Mutating a nanobody against a bacterial methyltransferase domain

The target was a methyltransferase domain-containing protein from the Terrabacteria group.

Target sequence: MLNQKGFNLWANDYDKTVQVSEEKNEYPFAGYKKILNMIFNEVMKKPQSNVLDIGFGTGVLTGKLYENGHAIDGIDFSSEMIRHAQMKMPDANLMEWDFSKGLPDSLKQKKYDFIISTYALHHLSDREKVGFIHNLLPLLSKTGKILIGDISFKNRQQLEQCKSDNLSHWDHDEFYFAADEITEALTPYGHCEYQSVSHCGGIFVITA

Starting nanobody, numbered sequentially along the chain: EVQLVESGGGLVQAGGSLRLSCVASGITRLSIIMAWYRQPPGNERDWVATIFPGISDYADSVKGRFTVSRDNAKNTLYLQMNSLEPEDTATYYCWDYRRDIWGQGTLVTVSS

Backbone model:
């Protein structure tokens, strides 16, 4: 079970480059900051761990892990995000890659203490999600974990309720996680636990 | 078809202000991460600012002078540019991270 206690990902940045606005508890971002902070705290429990970040985006989470001495590998489909992140993380191994095509071959011989993904997998179909996660399991070290924080729901019914409540703003090109379905689909391959953080967001902890 | 259209560029004297807008169409909402980039004449595209839930981040060269914001009801991203310098002269682009699409750009020229 992940928690918010310990480290604070969102603590004041000394250079004051980050502006924090009030977060509304609404689809699709409800729980975003808490989810990222909970994943940050879990990785921080193992100093100098080997971390793979799938879809690291701006590098808010990954950048803080790098600053705290973790070894970072990352993939993102955007060359612009790679360029930006590489300037902040000169020692990180960052790679442009389209996740819909699986994993790059160069990663298949590596082992990670943590594989993290935040708000980066909801463009994969339900079947593609399961296949992608299955391909990540061999990359885990013996005690390694996959930590996925994303738009998610305990079950399909709650997903459909959220859709009904937000129909005018619903993104029909995205496929959100139904945790009971993903957990069941992953049963042959590993162990998956889900923790709701908000009505439309949560965290999966997956081990081989 | 998803489109991003920037506006609000123009000629302004050093020390002045401009507000850029980026209106998204063909989508029901902006992506969780949106950004502004700029391309000075004859140079590579440079990152300017990024906005995502509860946080905004800025290039060192614009910190304290530029503010990014968004209006999800209007599918619009904004860049408020204050204390403009000639070095801010560039074509400014908005960018939707998840969809990897760019606007066509709006030119900002800052004269001394």
């Amino acid at each position: 079970m992940l928690n918010q206690k310990g480290f604070n990902l969102w603590a004041n940045d000394y250079d004051k480059t980050v502006q924090v606005s009030e977060e509304k508890n609404e689809y699709p971002f409800a729980g975003y900051k808490k989810i990222l902070n909970m994943i940050f705290n879990e990785v921080m429990k193992k100093p100098q761990s080997n971390v793979l970040d799938i879809g690291f985006g701006t590098g808010v989470l990954t950048g803080k892990l790098y600053e705290n001495g973790h070894a970072i590998d990352g993939i993102d489909f955007s060359s612009e995000m790679i360029r930006h992140a590489q300037m902040k993380m000169p020692d990180a191994n960052l790679m442009e890659w389209d996740f819909s095509k699986g994993l790059p071959d160069s990663l298949k011989q590596k082992k990670y203490d943590f594989i993290i993904s935040t708000y980066a997998l909801h463009h994969l179909s339900d079947r593609e999600k399961v296949g992608f996660i299955h391909n990540l399991l061999p990359l885990l070290s013996k005690t390694g974990k996959i930590l996925i924080g994303d738009i998610s729901f305990k079950n399909r019914q709650q997903l459909e309720q959220c859709k009904s409540d937000n129909l005018s703003h619903w993104d029909h090109d995205e496929f959100y996680f139904a945790a009971d379905e993903i957990t069941e689909a992953l049963t042959p391959y590993g162990h998956c636990e889900y923790q709701s953080v908000s009505h439309c967001g949560g965290i999966f902890v997956i081990t081989a | 078809e998803v489109q991003l259209v920037e506006s609000g560029g123009g000629l302004v004297q050093a020390g002045g202000s401009l507000r850029l807008s980026c209106v998204a169409s063909g989508i029901t909402r902006l992506s969780i991460i949106m950004a502004w980039y700029r391309q000075p004449p004859g140079n590579e595209r440079d990152w300017v600012a990024t906005i995502f839930p509860g946080i905004s981040d800025y290039a060192d060269s614009v910190k304290g002078r530029f503010t990014v914001s968004r209006d999800n009801a209007k599918n619009t991203l904004y860049l408020q540019m204050n204390s403009l310098e000639p070095e801010d002269t560039a074509t400014y682009y908005c960018w939707d991270y998840r969809r990897d699409i760019w606007g066509q750009g709006t030119l900002v020229t800052v004269s001394s």

Nothing was measured: all structures and outcomes here are computational predictions.

In the first trial, Tyr58His was predicted to leave the binder about as able to bind the target. In CDR2, the tyrosine had packed and hydrogen-bonded against target Gln19, whereas histidine found no lasting partner. Backbone bonds from binder Gly54 and Ser56 to target Ser21 and Gln19 also disappeared. The contacts did not explain why this cost so little, and the starting sequence remained the working design.

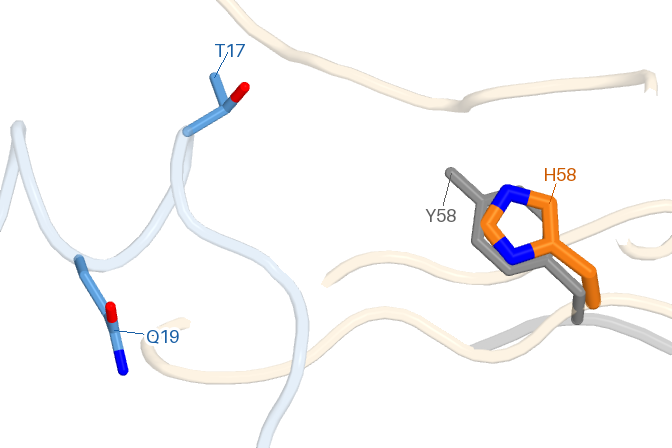
Tyr58His near target Thr17 and Gln19, with the old side chain gray, the new one orange and target residues blue. These views use one predicted model apiece and draw its polar contacts as dashes; some don't hold up in repeat predictions, and the text doesn't count them.

For predicted binding, Asp57Asn was highly detrimental. This CDR2 aspartate had hydrogen-bonded to target Thr17 and formed a salt bridge with target Lys88, and the variant could not be placed reliably on the target. Asparagine is similar in size but neutral, so the missing charge was the likely cause. Aspartate stayed.

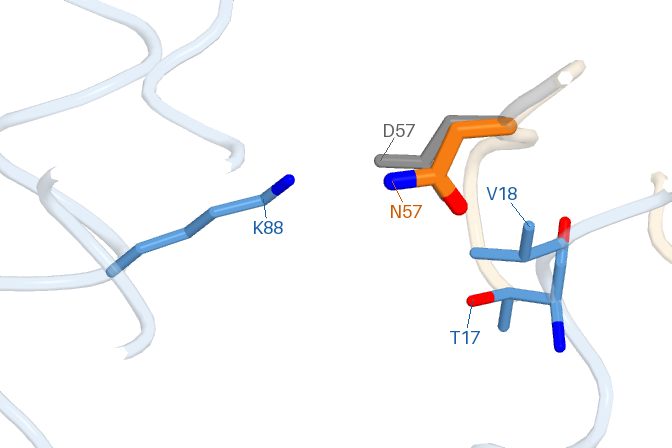
Asp57Asn laid onto the earlier design's pose, with target Thr17, Val18 and Lys88.

Gly54Arg and Ile55Arg modified CDR2 together, and predicted affinity fell sharply. The glycine had paired its backbone with target Ser21, and the isoleucine had rested on target Trp10 and Val18. No dependable pose emerged. Bulky, charged side chains probably suited this partly hydrophobic spot poorly, but neither mutation could be blamed individually, and both were dropped.

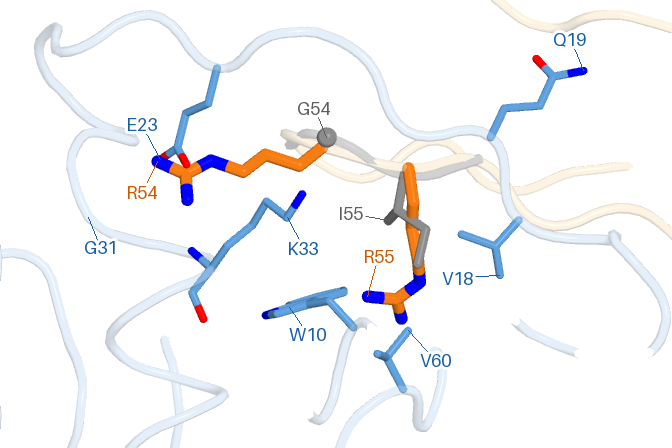
Gly54Arg and Ile55Arg laid onto the earlier design's pose, near target Trp10, Val18 and Lys33.

What Tyr97Arg did to modelled binding, relative to the working design, was reduce it. The CDR3 tyrosine had lain against target Gly57, Asp76, Phe77, Ser78 and Met81, hydrogen-bonding to Asp76. With arginine the pose was uncertain. A flexible, charged chain presumably made a poor substitute for the flat ring, which was retained.

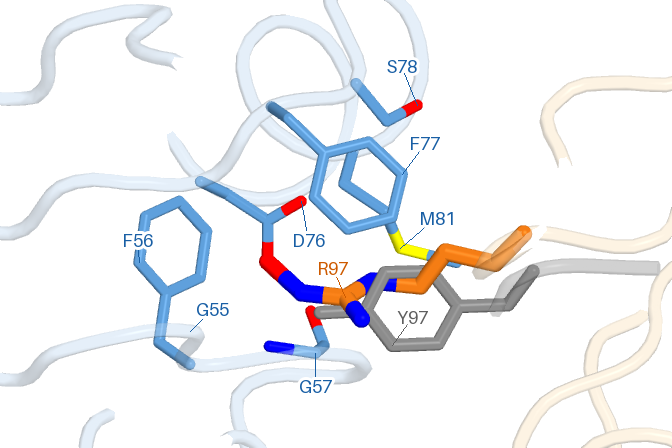
Tyr97Arg beside target Asp76, Phe77, Ser78 and Met81.

With Arg29Pro and Ile55Gln, the predicted interaction was about as strong as before. In CDR1, proline gave up the arginine's salt bridges to target Asp171 and Glu174 and packed along target His169, Trp170 and Asp171. Glutamine left target Trp10 and Val18 to hydrogen-bond with Asp13. The binder shifted, losing CDR2's backbone bonds to target Gln19 and Ser21. Gains and losses may have cancelled, and neither mutation was kept.

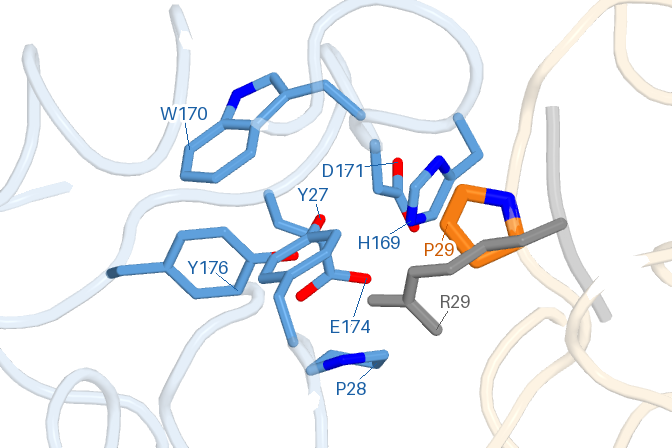
Arg29Pro near target His169, Trp170, Asp171 and Glu174.

The variant combining Tyr58Asp and Tyr97Arg was expected to be less able to bind. It removed the rings that had met target Gln19 and the patch around target Asp76, and its placement was unreliable. Tyr97Arg had been unfavorable alone, so this said little about Tyr58Asp. The working design was unchanged.

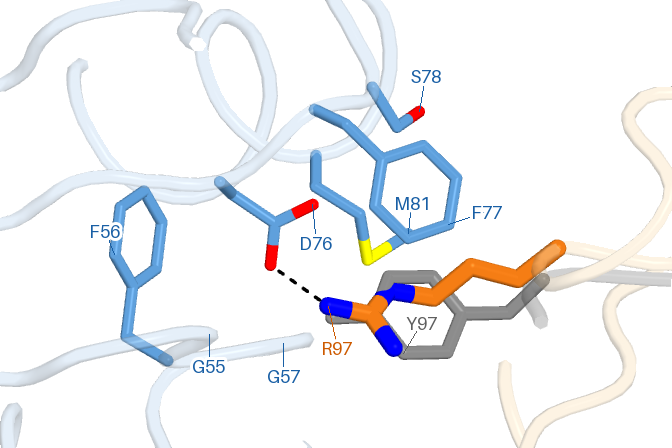
Tyr97Arg in the double mutant, with target Asp76, Phe77 and Met81.

Asp100Tyr was computed to be detrimental to binding. This CDR3 aspartate had made no persistent contact with the target, yet replacing it left the pose in doubt. The contacts offered no explanation, though an effect on the loop's shape was possible. The mutation was set aside.

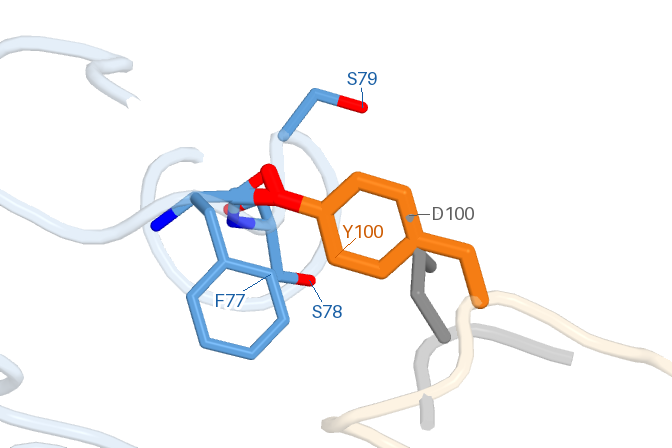
Asp100Tyr near target Phe77, Ser78 and Ser79.

Asp57Glu lengthened a CDR2 side chain, and predicted affinity rose. Glutamate kept the salt bridge to target Lys88 and traded the hydrogen bond to target Thr17 for packing on Val18. Taken with the asparagine result, this suggested that the charge mattered and that extra reach helped. The variant became the working design.

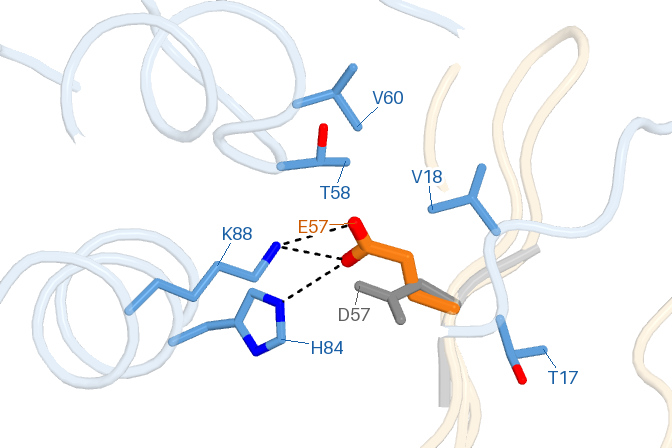
Asp57Glu among target Thr17, Val18, His84 and Lys88.

Relative to that design, Ile33Thr reduced modelled binding. The CDR1 isoleucine had covered target Gly57 and Thr58, while the smaller, more polar threonine only grazed Thr58. Binder Thr28 gained contact with target His169, and binder Arg98 a salt bridge to target Asp171, but these apparently did not repay the lost nonpolar packing. Isoleucine stayed.

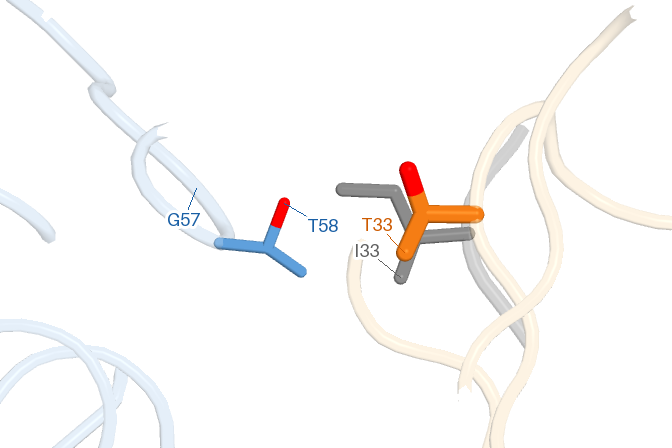
Ile33Thr beside target Gly57 and Thr58.

Due to Arg29Ser, the predicted interaction was greatly reinforced. Serine replaced the arginine's packing on target Pro28 and salt bridges to target Asp171 and Glu174 with a hydrogen bond to Asp171. Elsewhere, binder Thr28 reached target His169, binder Glu57 bonded to target Thr58, and binder Ile55 exchanged target Val18 for Lys33, although binder Ile33 lost target Thr58. A short side chain may have let the binder settle better, even at the price of salt bridges. Ser29 was carried forward.

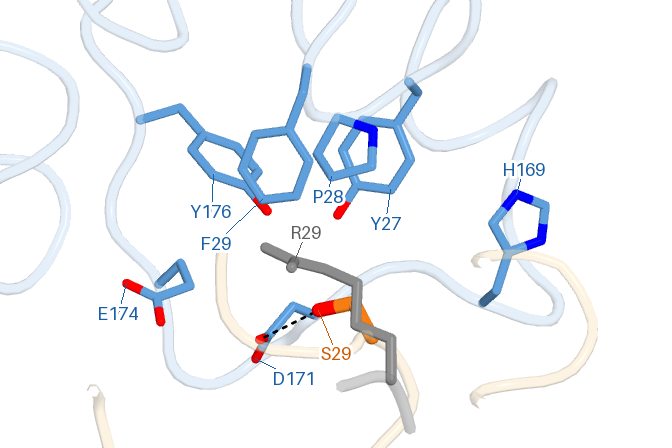
Arg29Ser near target Pro28, His169, Asp171 and Glu174.

Ile55Leu was predicted to leave the binder less able to bind. In CDR2, isoleucine had touched target Trp10, Val20 and Lys33, whereas leucine touched Trp10, Val18 and Val60. Despite some gains elsewhere, hydrogen bonds from binder Gly54 to target Ser21 and from binder Glu57 to target Thr58 were lost. The side chains are similarly hydrophobic, so branching probably made the difference. Leucine was not adopted.

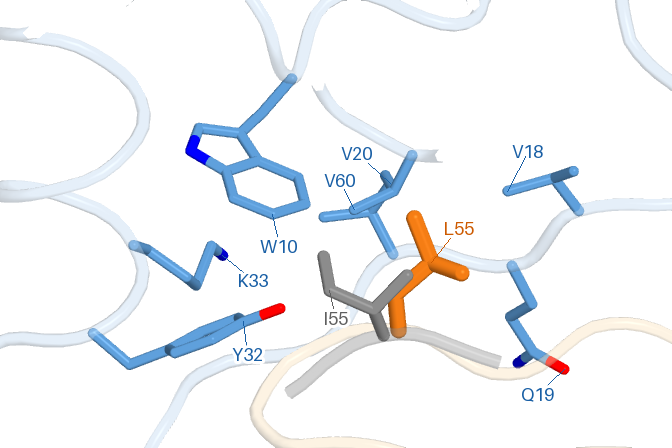
Ile55Leu among target Trp10, Val18, Val20, Lys33 and Val60.

For modelled binding, Ile32Thr was severely detrimental. This CDR1 isoleucine had nestled against target Phe29, Tyr32 and Tyr119, and threonine reached only Phe29. CDR2 also lost hydrogen bonds to target Ser21 and Thr58. The aromatic cluster seemed to need a larger nonpolar partner, and Ile32 remained.

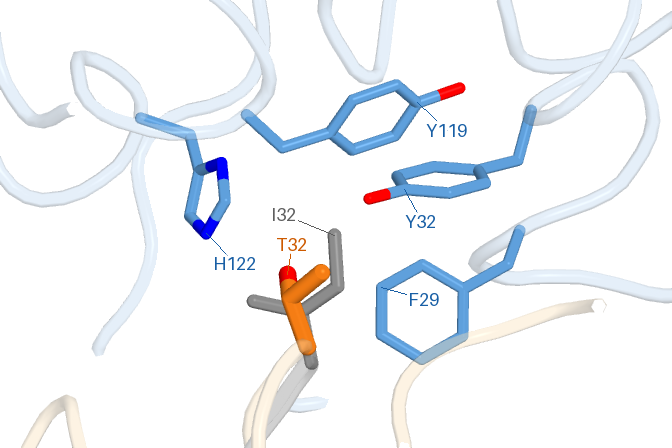
Ile32Thr facing target Phe29, Tyr32 and Tyr119.

Tyr97Asn altered CDR3, and predicted affinity dropped steeply. Asparagine touched target Met81 but lost the hydrogen bond to target Asp76 and the packing on Asp76, Phe77 and Ser78. It was probably too short to span the surface that the ring had covered, and it was discarded.

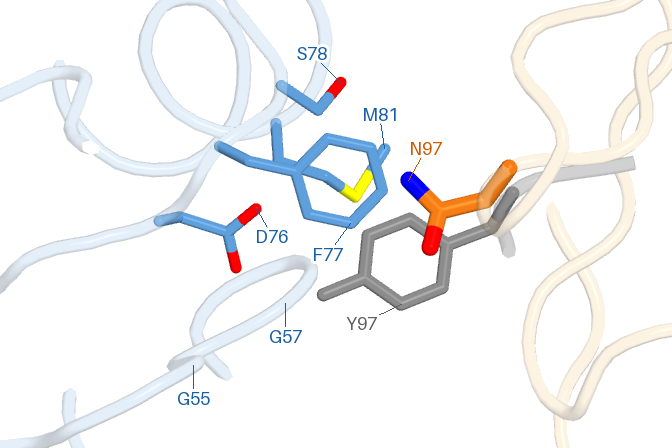
Tyr97Asn with target Asp76, Phe77, Ser78 and Met81.

What Thr50Gln did to computed binding was reduce it greatly. At the base of CDR2, threonine had only brushed target Thr58. Glutamine made a hydrogen bond to target His84, but binder Glu57 lost its bond to target Thr58 and binder Ile55 left target Lys33. The longer side chain may have crowded the interface, and the working design kept threonine.

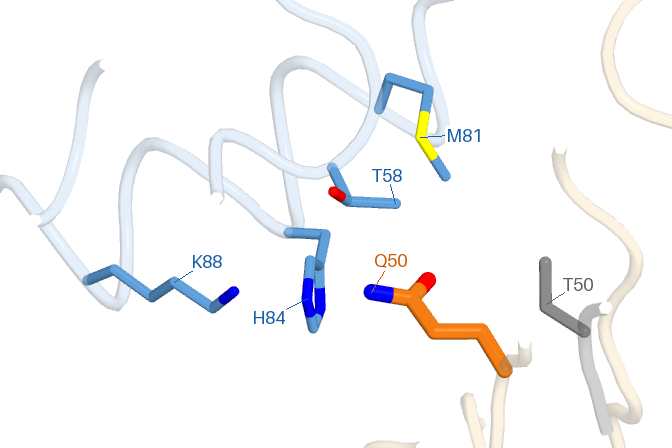
Thr50Gln near target Thr58, Met81 and His84.

Due to Phe52Glu, the predicted interaction was strengthened. The CDR2 phenylalanine had packed on target Tyr32, Thr58 and Val60. Glutamate still lay against Tyr32 and hydrogen-bonded to both Tyr32 and Thr58, suggesting that their hydroxyl groups preferred an acceptor to a ring. Binder Ile55 took up target Val60 and binder Ile33 regained target Gly57 and Thr58, while binder Gly54 and Glu57 lost hydrogen bonds. Glu52 joined the working design.

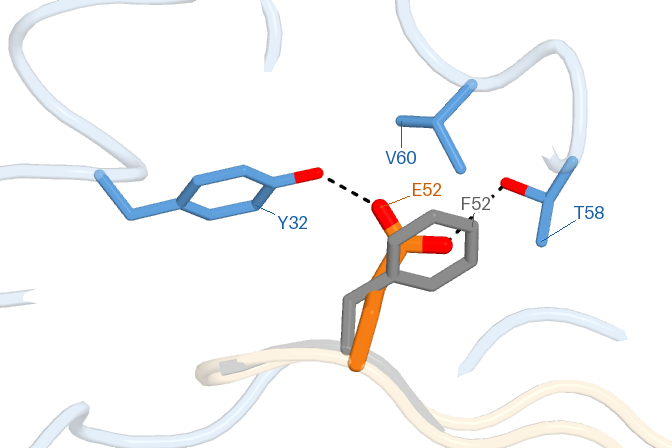
Phe52Glu beside target Tyr32, Thr58 and Val60.

Ile32Pro and Tyr97Val together were expected to leave the binder less able to bind. Proline kept target Phe29 and Tyr119 but lost Tyr32, and valine retained only target Met81 from the tyrosine's patch. Binder Arg98 formed a salt bridge to target Asp76, apparently without compensating. Both mutations shed packing, so their shares of the loss were unclear, and neither was kept.

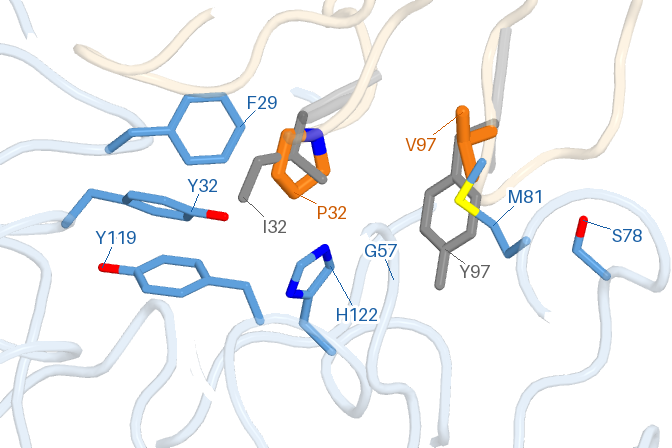
Ile32Pro and Tyr97Val with target Phe29, Tyr32, Met81 and Tyr119.

Tyr97Arg, now in the current working design, was highly detrimental to predicted binding. Arginine made a salt bridge with target Asp76 and touched Met81, but gave up the ring's packing on target Gly57, Phe77 and Ser78. Charge pairing seemingly could not replace that broad fit, and tyrosine stayed.

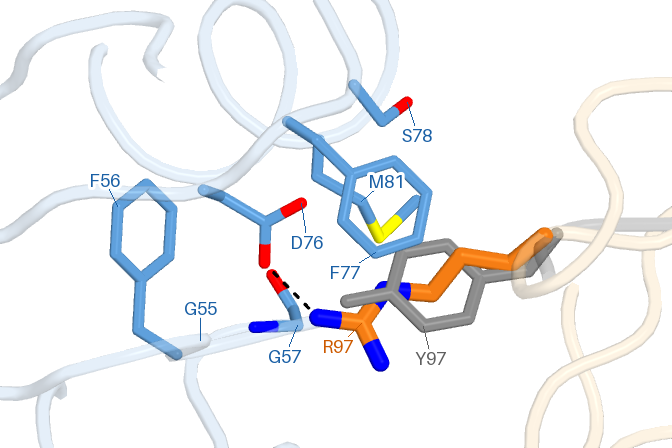
Tyr97Arg near target Gly57, Asp76, Phe77 and Met81.

Thr50Ser and Arg98Lys modified the binder together, and predicted affinity rose. In CDR2, serine only skimmed target Thr58, where threonine had by then been packing. In CDR3, lysine preserved the arginine's salt bridges to target Asp171 and Glu174 without its packing on His123 and Glu174. Binder Ser29 and Arg99 lost their bonds to target Asp171. These contacts did not explain the gain, and neither mutation could be credited alone. Both were kept.

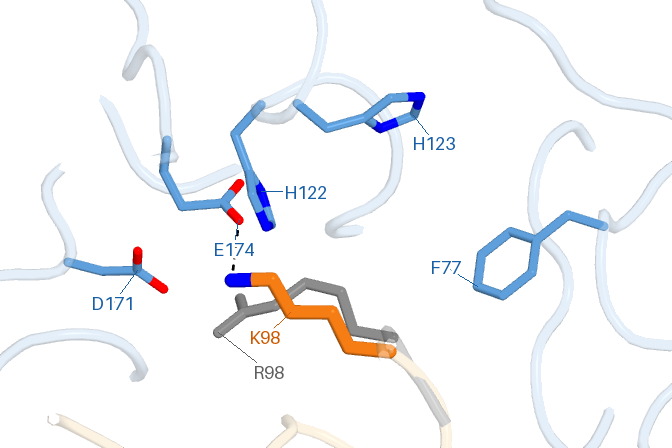
Arg98Lys near target His123, Asp171 and Glu174.

That variant was the best overall, carrying Arg29Ser, Thr50Ser, Phe52Glu, Asp57Glu and Arg98Lys. Its interface was modelled with confidence, and it was predicted to bind far better than the starting nanobody.

Final sequence: EVQLVESGGGLVQAGGSLRLSCVASGITSLSIIMAWYRQPPGNERDWVASIEPGISEYADSVKGRFTVSRDNAKNTLYLQMNSLEPEDTATYYCWDYKRDIWGQGTLVTVSS

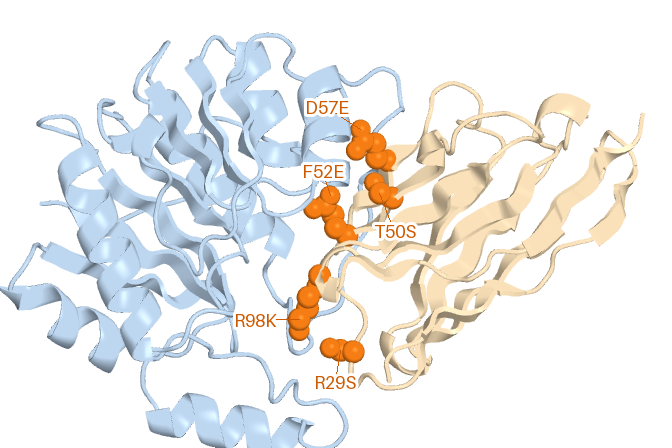
The whole final complex, with the target pale blue, the binder pale orange and side chains that differ from the start as orange spheres.

The predictions favored close packing at several binder positions: tyrosine at 97 across target Asp76, Phe77, Ser78 and Met81, and isoleucines at 32 against the target's aromatic cluster, at 33 over target Gly57 and Thr58, and at 55 beside target Trp10. They favored glutamate at binder position 57 for target Lys88 and at 52 for the hydroxyls of target Tyr32 and Thr58, with small side chains at 29 and 50. Binder Lys98 supplied a positive charge for target Asp171 and Glu174, though its benefit was seen only alongside Ser50. In the final model, CDR2 also paired its backbone with target Thr17, Gln19 and Ser21, while the binder's framework Trp47 and Trp102 and CDR3 Trp95 rested on the helix bearing target Glu80, Met81 and His84.

The predictions disfavored neutralizing binder position 57, replacing Tyr97, shrinking Ile32 or Ile33, lengthening residue 50, placing arginines together at 54 and 55, and even the modest-looking Ile55Leu and Asp100Tyr. A new hydrogen bond or salt bridge did not by itself improve predicted binding when the surrounding fit suffered.